Antibody Fv design against the Thalassospira HigA antitoxin

Target, a HigA family addiction module antitoxin (possibly one domain of it): MSMTARKPVSVGEMLVTEFMEPMELIQTALAEAMGVPRKHVNELCNNRRRITAETATVLARVFGNSAEFWINIQARNVLNSRLSSSANA

Starting Fv: VH: EVQLVESGGGLVQPGGSLRLSCAASGFTFSEGFYHWVRQAPGKGLEWVARIDTEFSRTRYADSVKGRFTISADTSKNTAYLQMNSLRAEDTAVYYCARTQLDPTNINTLKDYWGQGTLVTVSS VL: DIQMTQSPSSLSASVGDRVTITCRASQDIYSNGYNQLAWYQQKPGKAPKLLIYWASNLESGVPSRFSGSGSGTDFTLTISSLQPEDFATYYCQQRYSMLRTFGQGTKVEIK

Structure prediction before any mutation:
Amino acid sequence: MSMTARKPVSVGEMLVTEFMEPMELIQTALAEAMGVPRKHVNELCNNRRRITAETATVLARVFGNSAEFWINIQARNVLNSRLSSSANA
Amino acid sequence: EVQLVESGGGLVQPGGSLRLSCAASGFTFSEGFYHWVRQAPGKGLEWVARIDTEFSRTRYADSVKGRFTISADTSKNTAYLQMNSLRAEDTAVYYCARTQLDPTNINTLKDYWGQGTLVTVSS
Amino acid sequence: DIQMTQSPSSLSASVGDRVTITCRASQDIYSNGYNQLAWYQQKPGKAPKLLIYWASNLESGVPSRFSGSGSGTDFTLTISSLQPEDFATYYCQQRYSMLRTFGQGTKVEIK
Repeated sequence: MSMTARKPVSVGEMLVTEFMEPMELIQTALAEAMGVPRKHVNELCNNRRRITAETATVLARVFGNSAEFWINIQARNVLNSRLSSSANA
Repeated sequence: EVQLVESGGGLVQPGGSLRLSCAASGFTFSEGFYHWVRQAPGKGLEWVARIDTEFSRTRYADSVKGRFTISADTSKNTAYLQMNSLRAEDTAVYYCARTQLDPTNINTLKDYWGQGTLVTVSS
Repeated sequence: DIQMTQSPSSLSASVGDRVTITCRASQDIYSNGYNQLAWYQQKPGKAPKLLIYWASNLESGVPSRFSGSGSGTDFTLTISSLQPEDFATYYCQQRYSMLRTFGQGTKVEIK
């Protein structure tokens, strides 16, 4: 685990750069596949919505990976945020 | 109907600059992946650059990085390729292409191409 | 960069022939549940046309005589019974990396 050396990739960054961009998947198409409003996807892409276990499961189904993948990315970001705040650097 | 129309090609001297345009119609321009692909006379296809108009994220081939800039103006439904420091090897037909997964079936890719615009960099 | 190597660079065939074109990627291009390989057809003076994506999925409106196969690094485009309109140049393209690359092309000519 990196303590404070570098900011981990956010859920939104991972979603956009490692999944949507390579697949050339637009937000409207992802929203349709997830069964959620486009606004929900936009918020995920822009890190304005935290993922739930349900959302992680839906993302995993759409992309063919695991819910743990998405949950762990979020968990790393939450942990890094708290470490950065408390470091007083 | 759905169309991509390139413009702005022409004759330019080495070291010069040129801006290509790709006007889109029949699309929701604010959500799309727009590519430039070029083809030198008698040669194969070479991917050049891509922009994601939703997030303005750009990617470039190494051969053009630092010299070319892809951009988009959603108010004009137009993508652009600004080409600076042009070289003879940049001579090609430049195609604009839009790709996306179908919103109603993400197992289907949709790919649209313009007819191309010729750029000639005279030696 | 991921290099894409096609074979052959050109071939001559007759209407009705079975034609096979191969494409090799310099690394495994499987990601997100799919082989990230597309096949394009291009006729002189025209823009490329997508035939196959994800190695084996036919684009809408593409005749069923076209098929794609392969996985990992080795891919094949097959035309089961060549038609007059199929004389063209064919390109493979990897979509695995953010930096797309095409193969050098395979020209299919009438014999």

The site was a mostly helical surface spanning target V16 to A33, including the E24–I26 loop, with R38, C45, V62 and F63 nearby. At the start, heavy-chain R50 and R59 formed salt bridges with target E21, light-chain R95 and R100 with target E24, and heavy-chain E31 and E54 with target R38. Antibody numbering runs sequentially along each chain. All structures and binding effects here were computed, not measured. Each step was made on the current lead, the best design up to that point.

In step 1, D to S at heavy-chain position 102 strengthened predicted binding and was carried forward. Both side chains only grazed target A29 from CDR-H3. Elsewhere, heavy-chain R50 gained packing against target E21, while heavy-chain D52 and R57 lost their contacts with it. Shedding a negative charge near an acidic site may have helped, though the local contacts did not explain the gain.

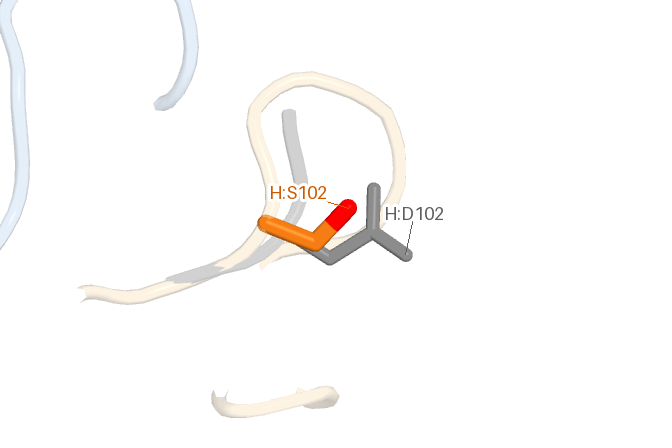
Heavy-chain D to S at position 102, with the old side chain gray and the new one orange; target residues, blue in these close-ups, were too distant to draw. The close-ups each come from a single predicted structure, whose polar contacts are dashed; the text goes by what most predictions agree on, which may be fewer bonds.

With N to G at light-chain position 32, step 2 gave a less stable modelled complex. In CDR-L1, the asparagine had rested against target F19 and M23, whereas glycine only brushed target F63. Removing the side chain probably left that hydrophobic patch uncovered.

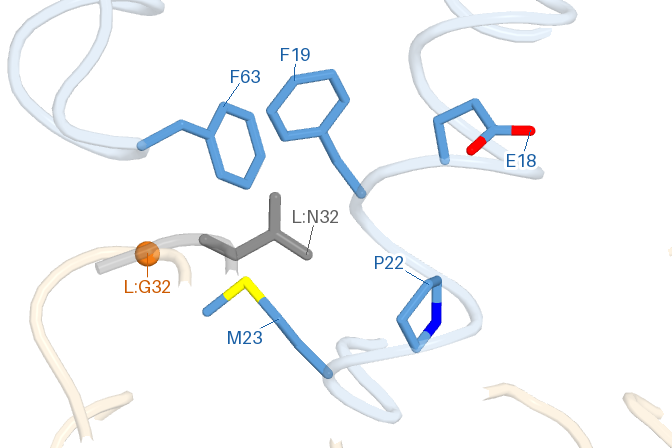
Light-chain N to G at position 32, near target F19, P22, M23 and F63.

The step 3 variant combined F to L at heavy-chain position 55, P to N at heavy-chain position 103 and R to Y at light-chain position 100, and was predicted to bind far worse. Heavy-chain F55 had covered target V16, Q27 and C45, and heavy-chain P103 had skimmed the surface around target A29. Light-chain R100 had supplied a salt bridge to target E24, which tyrosine cannot make, and a hydrogen bond to the target P22 backbone. The variant could not be placed reliably on the target, and no single substitution could be blamed.

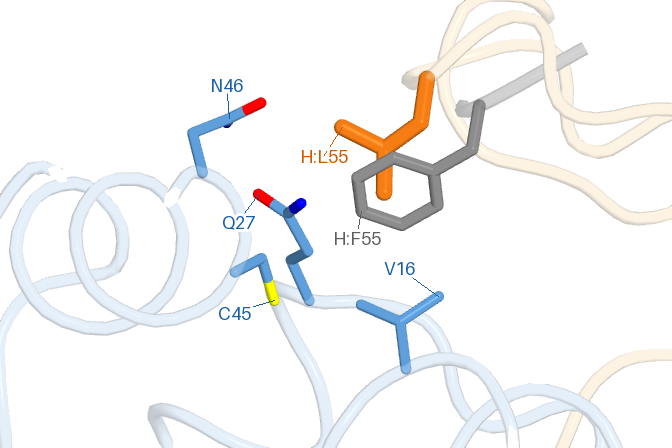
Heavy-chain F to L at position 55, near target V16, Q27, C45 and N46.

In step 4, T to P at heavy-chain position 53 greatly weakened predicted binding. The threonine had no lasting target contact, and the variant's binding arrangement was uncertain. Proline restricts the backbone and may have distorted CDR-H2 just before heavy-chain E54 and F55, which both met the target.

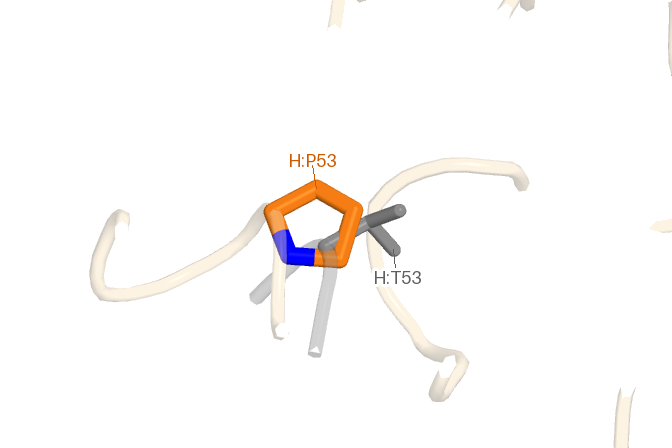
Heavy-chain T to P at position 53, with no target residue close enough to draw.

Once the binder acquired F to N at heavy-chain position 55 in step 5, the complex was expected to be less stable. Asparagine still reached target V16 but lost target Q27 and C45, and heavy-chain D52 again approached the like-charged target E21. The small amide was probably a poor replacement for a broad ring.

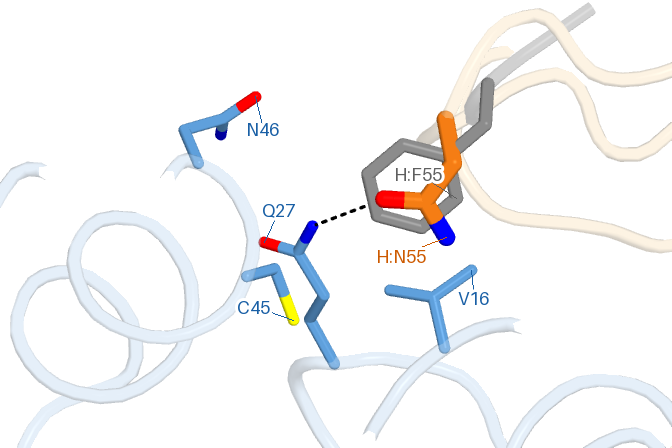
Heavy-chain F to N at position 55, near target V16, Q27 and C45.

The step 6 variant, N to F at light-chain position 32, bound better in the prediction and became the current lead. Phenylalanine kept the contacts with target F19 and M23 and added target P22. All are nonpolar, so a sizeable hydrophobic side chain plausibly suited them better than an amide.

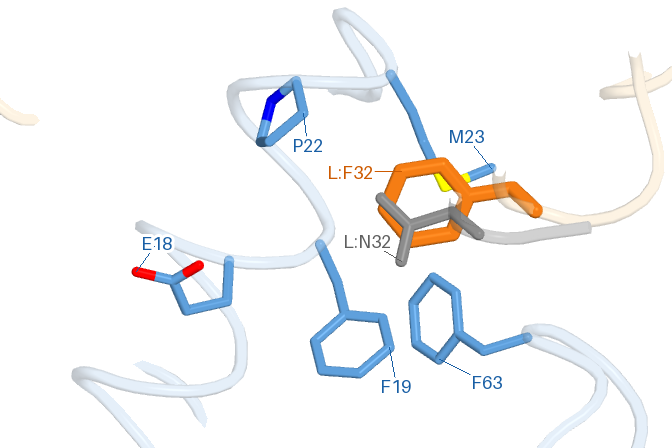
Light-chain N to F at position 32, near target F19, P22 and M23.

In step 7, Q to F at heavy-chain position 100, T to Q at heavy-chain position 108 and M to L at light-chain position 98 together weakened predicted binding. Their own contacts held: heavy-chain 100 stayed on target I26, light-chain 98 stayed on target E21 and P22, and heavy-chain 108 had no regular partner. Heavy-chain E31 shifted from packing on target R38 toward target Q27, and heavy-chain F33 lost target L25. The cause could not be singled out.

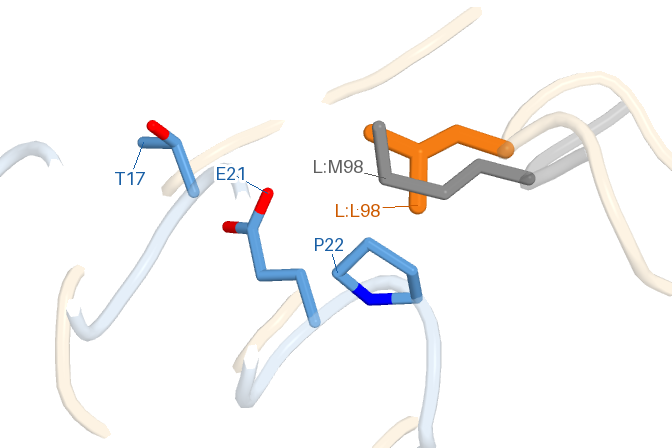
Light-chain M to L at position 98, near target T17, E21 and P22.

With G to D at light-chain position 33, step 8 gave a far less stable modelled complex. Neither residue held a target contact, so the contacts offered no explanation. CDR-L1 may have needed glycine's backbone freedom beside light-chain F32, or the added charge may have been unwelcome.

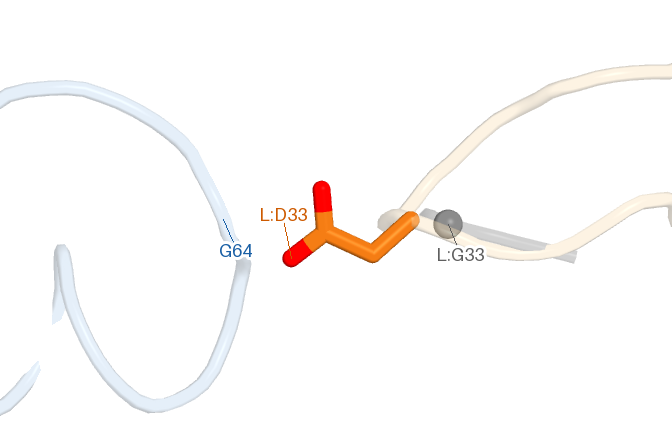
Light-chain G to D at position 33, near target G64.

The step 9 variant carried D to S at heavy-chain position 52, T to Q at heavy-chain position 108 and Y to K at light-chain position 34. It was predicted to bind better, and all three substitutions were retained. Heavy-chain D52 had sat close to the like-charged target E21, which the neutral serine only grazed. The other two positions had no persistent target contact before or after, and light-chain R100 regained its hydrogen bond to the target P22 backbone. Relief of repulsion was a plausible reason, but no substitution was isolated.

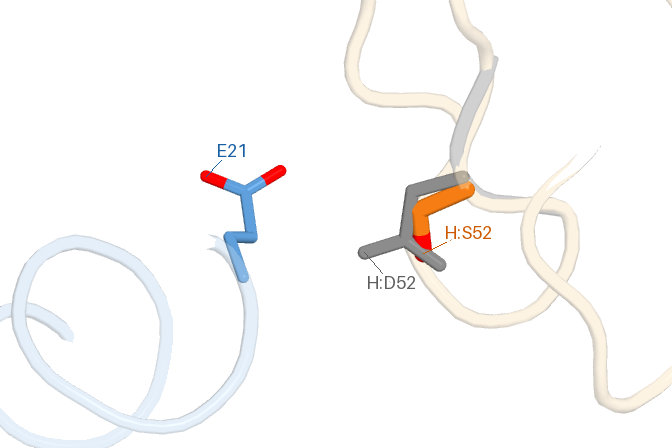
Heavy-chain D to S at position 52, near target E21.

In step 10, Q to F at heavy-chain position 100, now alone, weakened predicted binding. In the current lead the glutamine lay against target E24, whereas phenylalanine made only glancing contact with target E24 and I26. Heavy-chain E54 also lost a hydrogen bond to target Q27. A flexible polar side chain seemed to fit this spot better than a rigid ring.

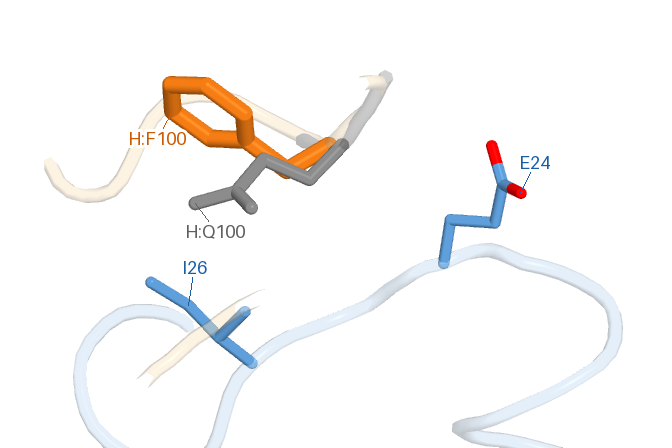
Heavy-chain Q to F at position 100, near target E24 and I26.

Given E to L at heavy-chain position 54 in step 11, the complex was computed to be less stable. The glutamate had packed against target I26 and Q27, hydrogen-bonded to the Q27 side chain and backbone, and formed a salt bridge with target R38. Leucine kept only the Q27 packing. Heavy-chain E31 picked up backbone hydrogen bonds nearby, apparently too little to replace the carboxylate.

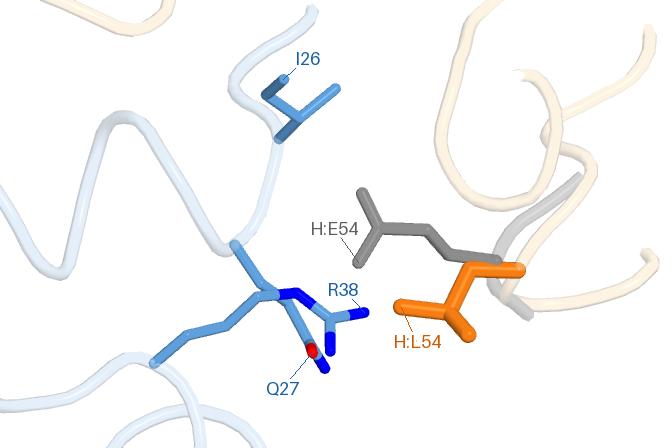
Heavy-chain E to L at position 54, near target I26, Q27 and R38.

The step 12 variant, with F to S at position 55, S to G at position 56 and Q to F at position 100, all heavy-chain, had far worse predicted binding. Heavy-chain 55 traded its packing on target V16, M20, Q27 and C45 for a hydrogen bond to target E21. Heavy-chain 56 still had no stable partner, and heavy-chain 100 loosened its contact with target E24. Losing the ring at 55 probably added to the cost already seen at 100, though the effects were not separated.

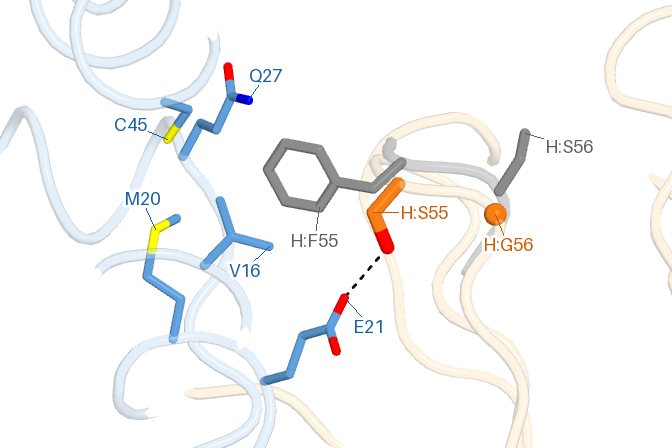
Heavy-chain F to S at position 55 and S to G at position 56, near target V16, M20, E21, Q27 and C45.

In step 13, I to L at heavy-chain position 106 weakened predicted binding. Leucine kept target A29 and A33 and even added target L25. However, heavy-chain Q100 lost its packing on target E24, and light-chain R100 its hydrogen bond to target P22. The different branching may have nudged the interface out of position.

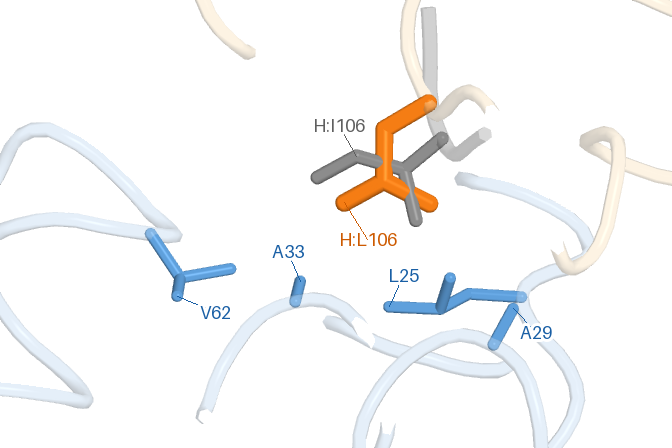
Heavy-chain I to L at position 106, near target L25, A29, A33 and V62.

With F to L at light-chain position 32, step 14 left the modelled complex about as stable as before, and the current lead stayed. Leucine covered target F19 and M23 but missed target P22. This suggested that hydrophobic bulk mattered more here than aromaticity or the P22 contact.

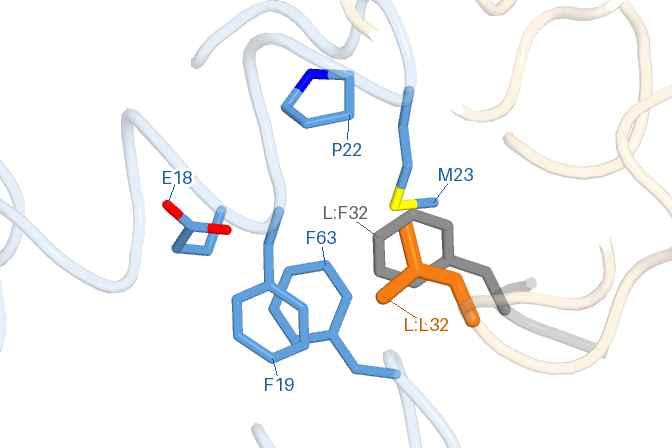
Light-chain F to L at position 32, near target F19, P22 and M23.

The step 15 variant, F to H at heavy-chain position 55, showed no clear predicted gain or loss and was not adopted. Histidine kept target V16, gave up packing on target M20, Q27 and C45, and hydrogen-bonded to Q27, while heavy-chain E54 lost such a bond. Heavy-chain R57 gained a salt bridge with target E21. A flat ring with polar contacts could apparently stand in for phenylalanine.

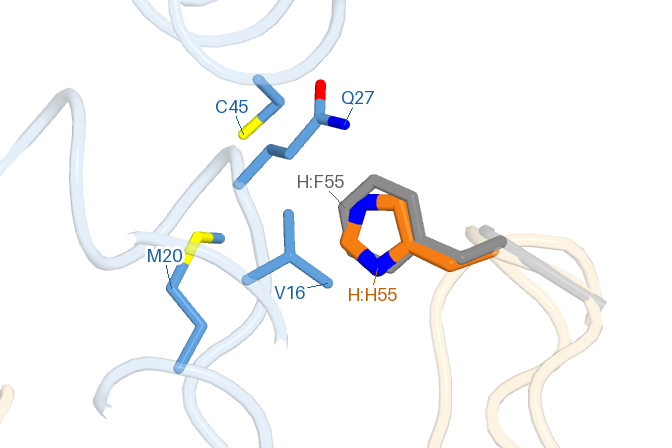
Heavy-chain F to H at position 55, near target V16, M20, Q27 and C45.

In step 16, F to L at heavy-chain position 55, this time alone, weakened predicted binding. Leucine lay against target V16 and E21, losing target M20, Q27 and C45. New polar contacts from heavy-chain R57 to target T17 and E21 did not make up for it. Taken with the asparagine and histidine results, this pointed to ring shape over hydrophobicity alone.

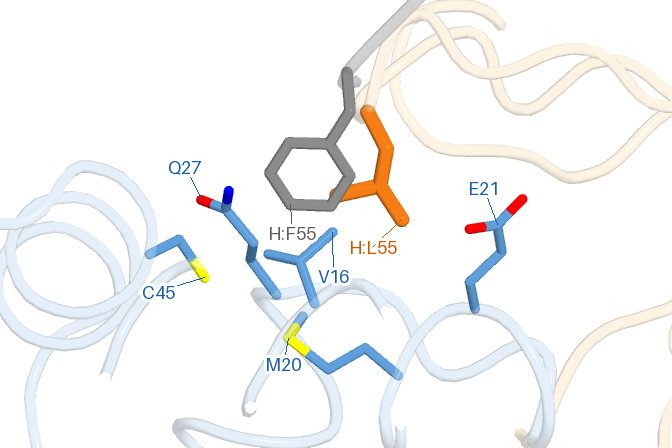
Heavy-chain F to L at position 55, near target V16, M20, E21, Q27 and C45.

When step 17 introduced Q to F at heavy-chain position 100, T to S at heavy-chain position 104 and M to L at light-chain position 98, the complex was expected to be less stable. Heavy-chain 100 moved from target E24 to I26, heavy-chain 104 lost a faint contact with target E32, and light-chain 98 stayed on target E21 and P22. The phenylalanine had been unfavorable alone and could account for the result, leaving the other two effects unresolved.

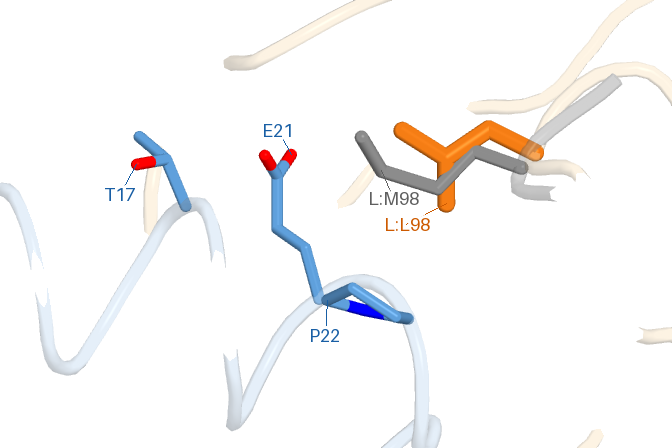
Light-chain M to L at position 98, near target T17, E21 and P22.

The step 18 variant, S to Y at heavy-chain position 102, was predicted to bind worse. Serine had grazed target A29, and tyrosine found no consistent partner. Heavy-chain L101 lost its backbone hydrogen bond with target E24, heavy-chain Q100 its packing there, and heavy-chain I106 its contact with target A29. Heavy-chain P103 settled onto target A29 and E32, suggesting that the bulky ring had rearranged CDR-H3.

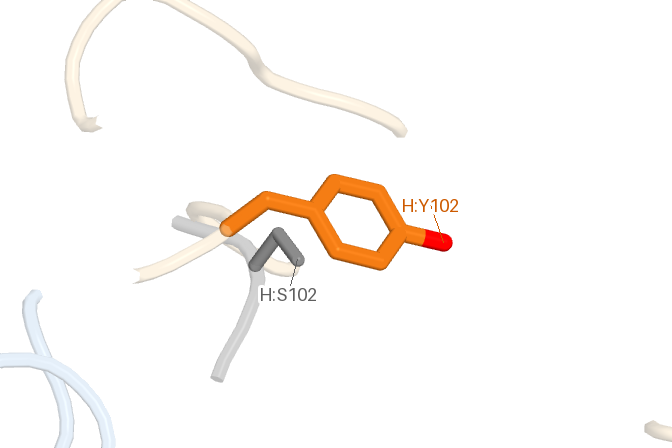
Heavy-chain S to Y at position 102, with no target residue close enough to draw.

The best design overall came from step 9. It carried heavy-chain S52, S102 and Q108 with light-chain F32 and K34, and was predicted to bind far better than the starting Fv, with a confidently modelled interface.

Final Fv: VH: EVQLVESGGGLVQPGGSLRLSCAASGFTFSEGFYHWVRQAPGKGLEWVARISTEFSRTRYADSVKGRFTISADTSKNTAYLQMNSLRAEDTAVYYCARTQLSPTNINQLKDYWGQGTLVTVSS VL: DIQMTQSPSSLSASVGDRVTITCRASQDIYSFGKNQLAWYQQKPGKAPKLLIYWASNLESGVPSRFSGSGSGTDFTLTISSLQPEDFATYYCQQRYSMLRTFGQGTKVEIK

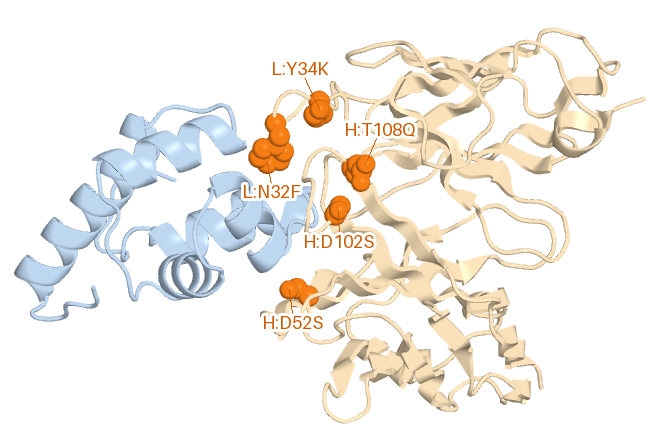
The final complex, with the target pale blue, the binder pale orange and side chains that differ from the start as orange spheres.

The predictions favored a binder that matched this target's charges. Target E21 was met by heavy-chain R50 and R59, target E24 by light-chain R95 and R100, and target R38 by heavy-chain E31 and E54, the last also hydrogen-bonding to target Q27. Heavy-chain H35 and the L101 backbone hydrogen-bonded to target E24, and heavy-chain F33 lay across the E24–I26 loop. Around this core, the predictions favored an aromatic ring (F or H) at heavy-chain 55 over target V16 and Q27, and a large hydrophobic residue (F or L) at light-chain 32 over target F19 and M23. In the heavy chain, they preferred isoleucine to leucine at 106 against target A29 and A33, a small neutral residue at 102 and, less certainly, no acid at 52 beside target E21. They disfavored phenylalanine at heavy-chain 100 and leucine at heavy-chain 54. Proline at heavy-chain 53 and aspartate at light-chain 33 were strongly disfavored, even though the residues they replaced made no lasting contact with the target.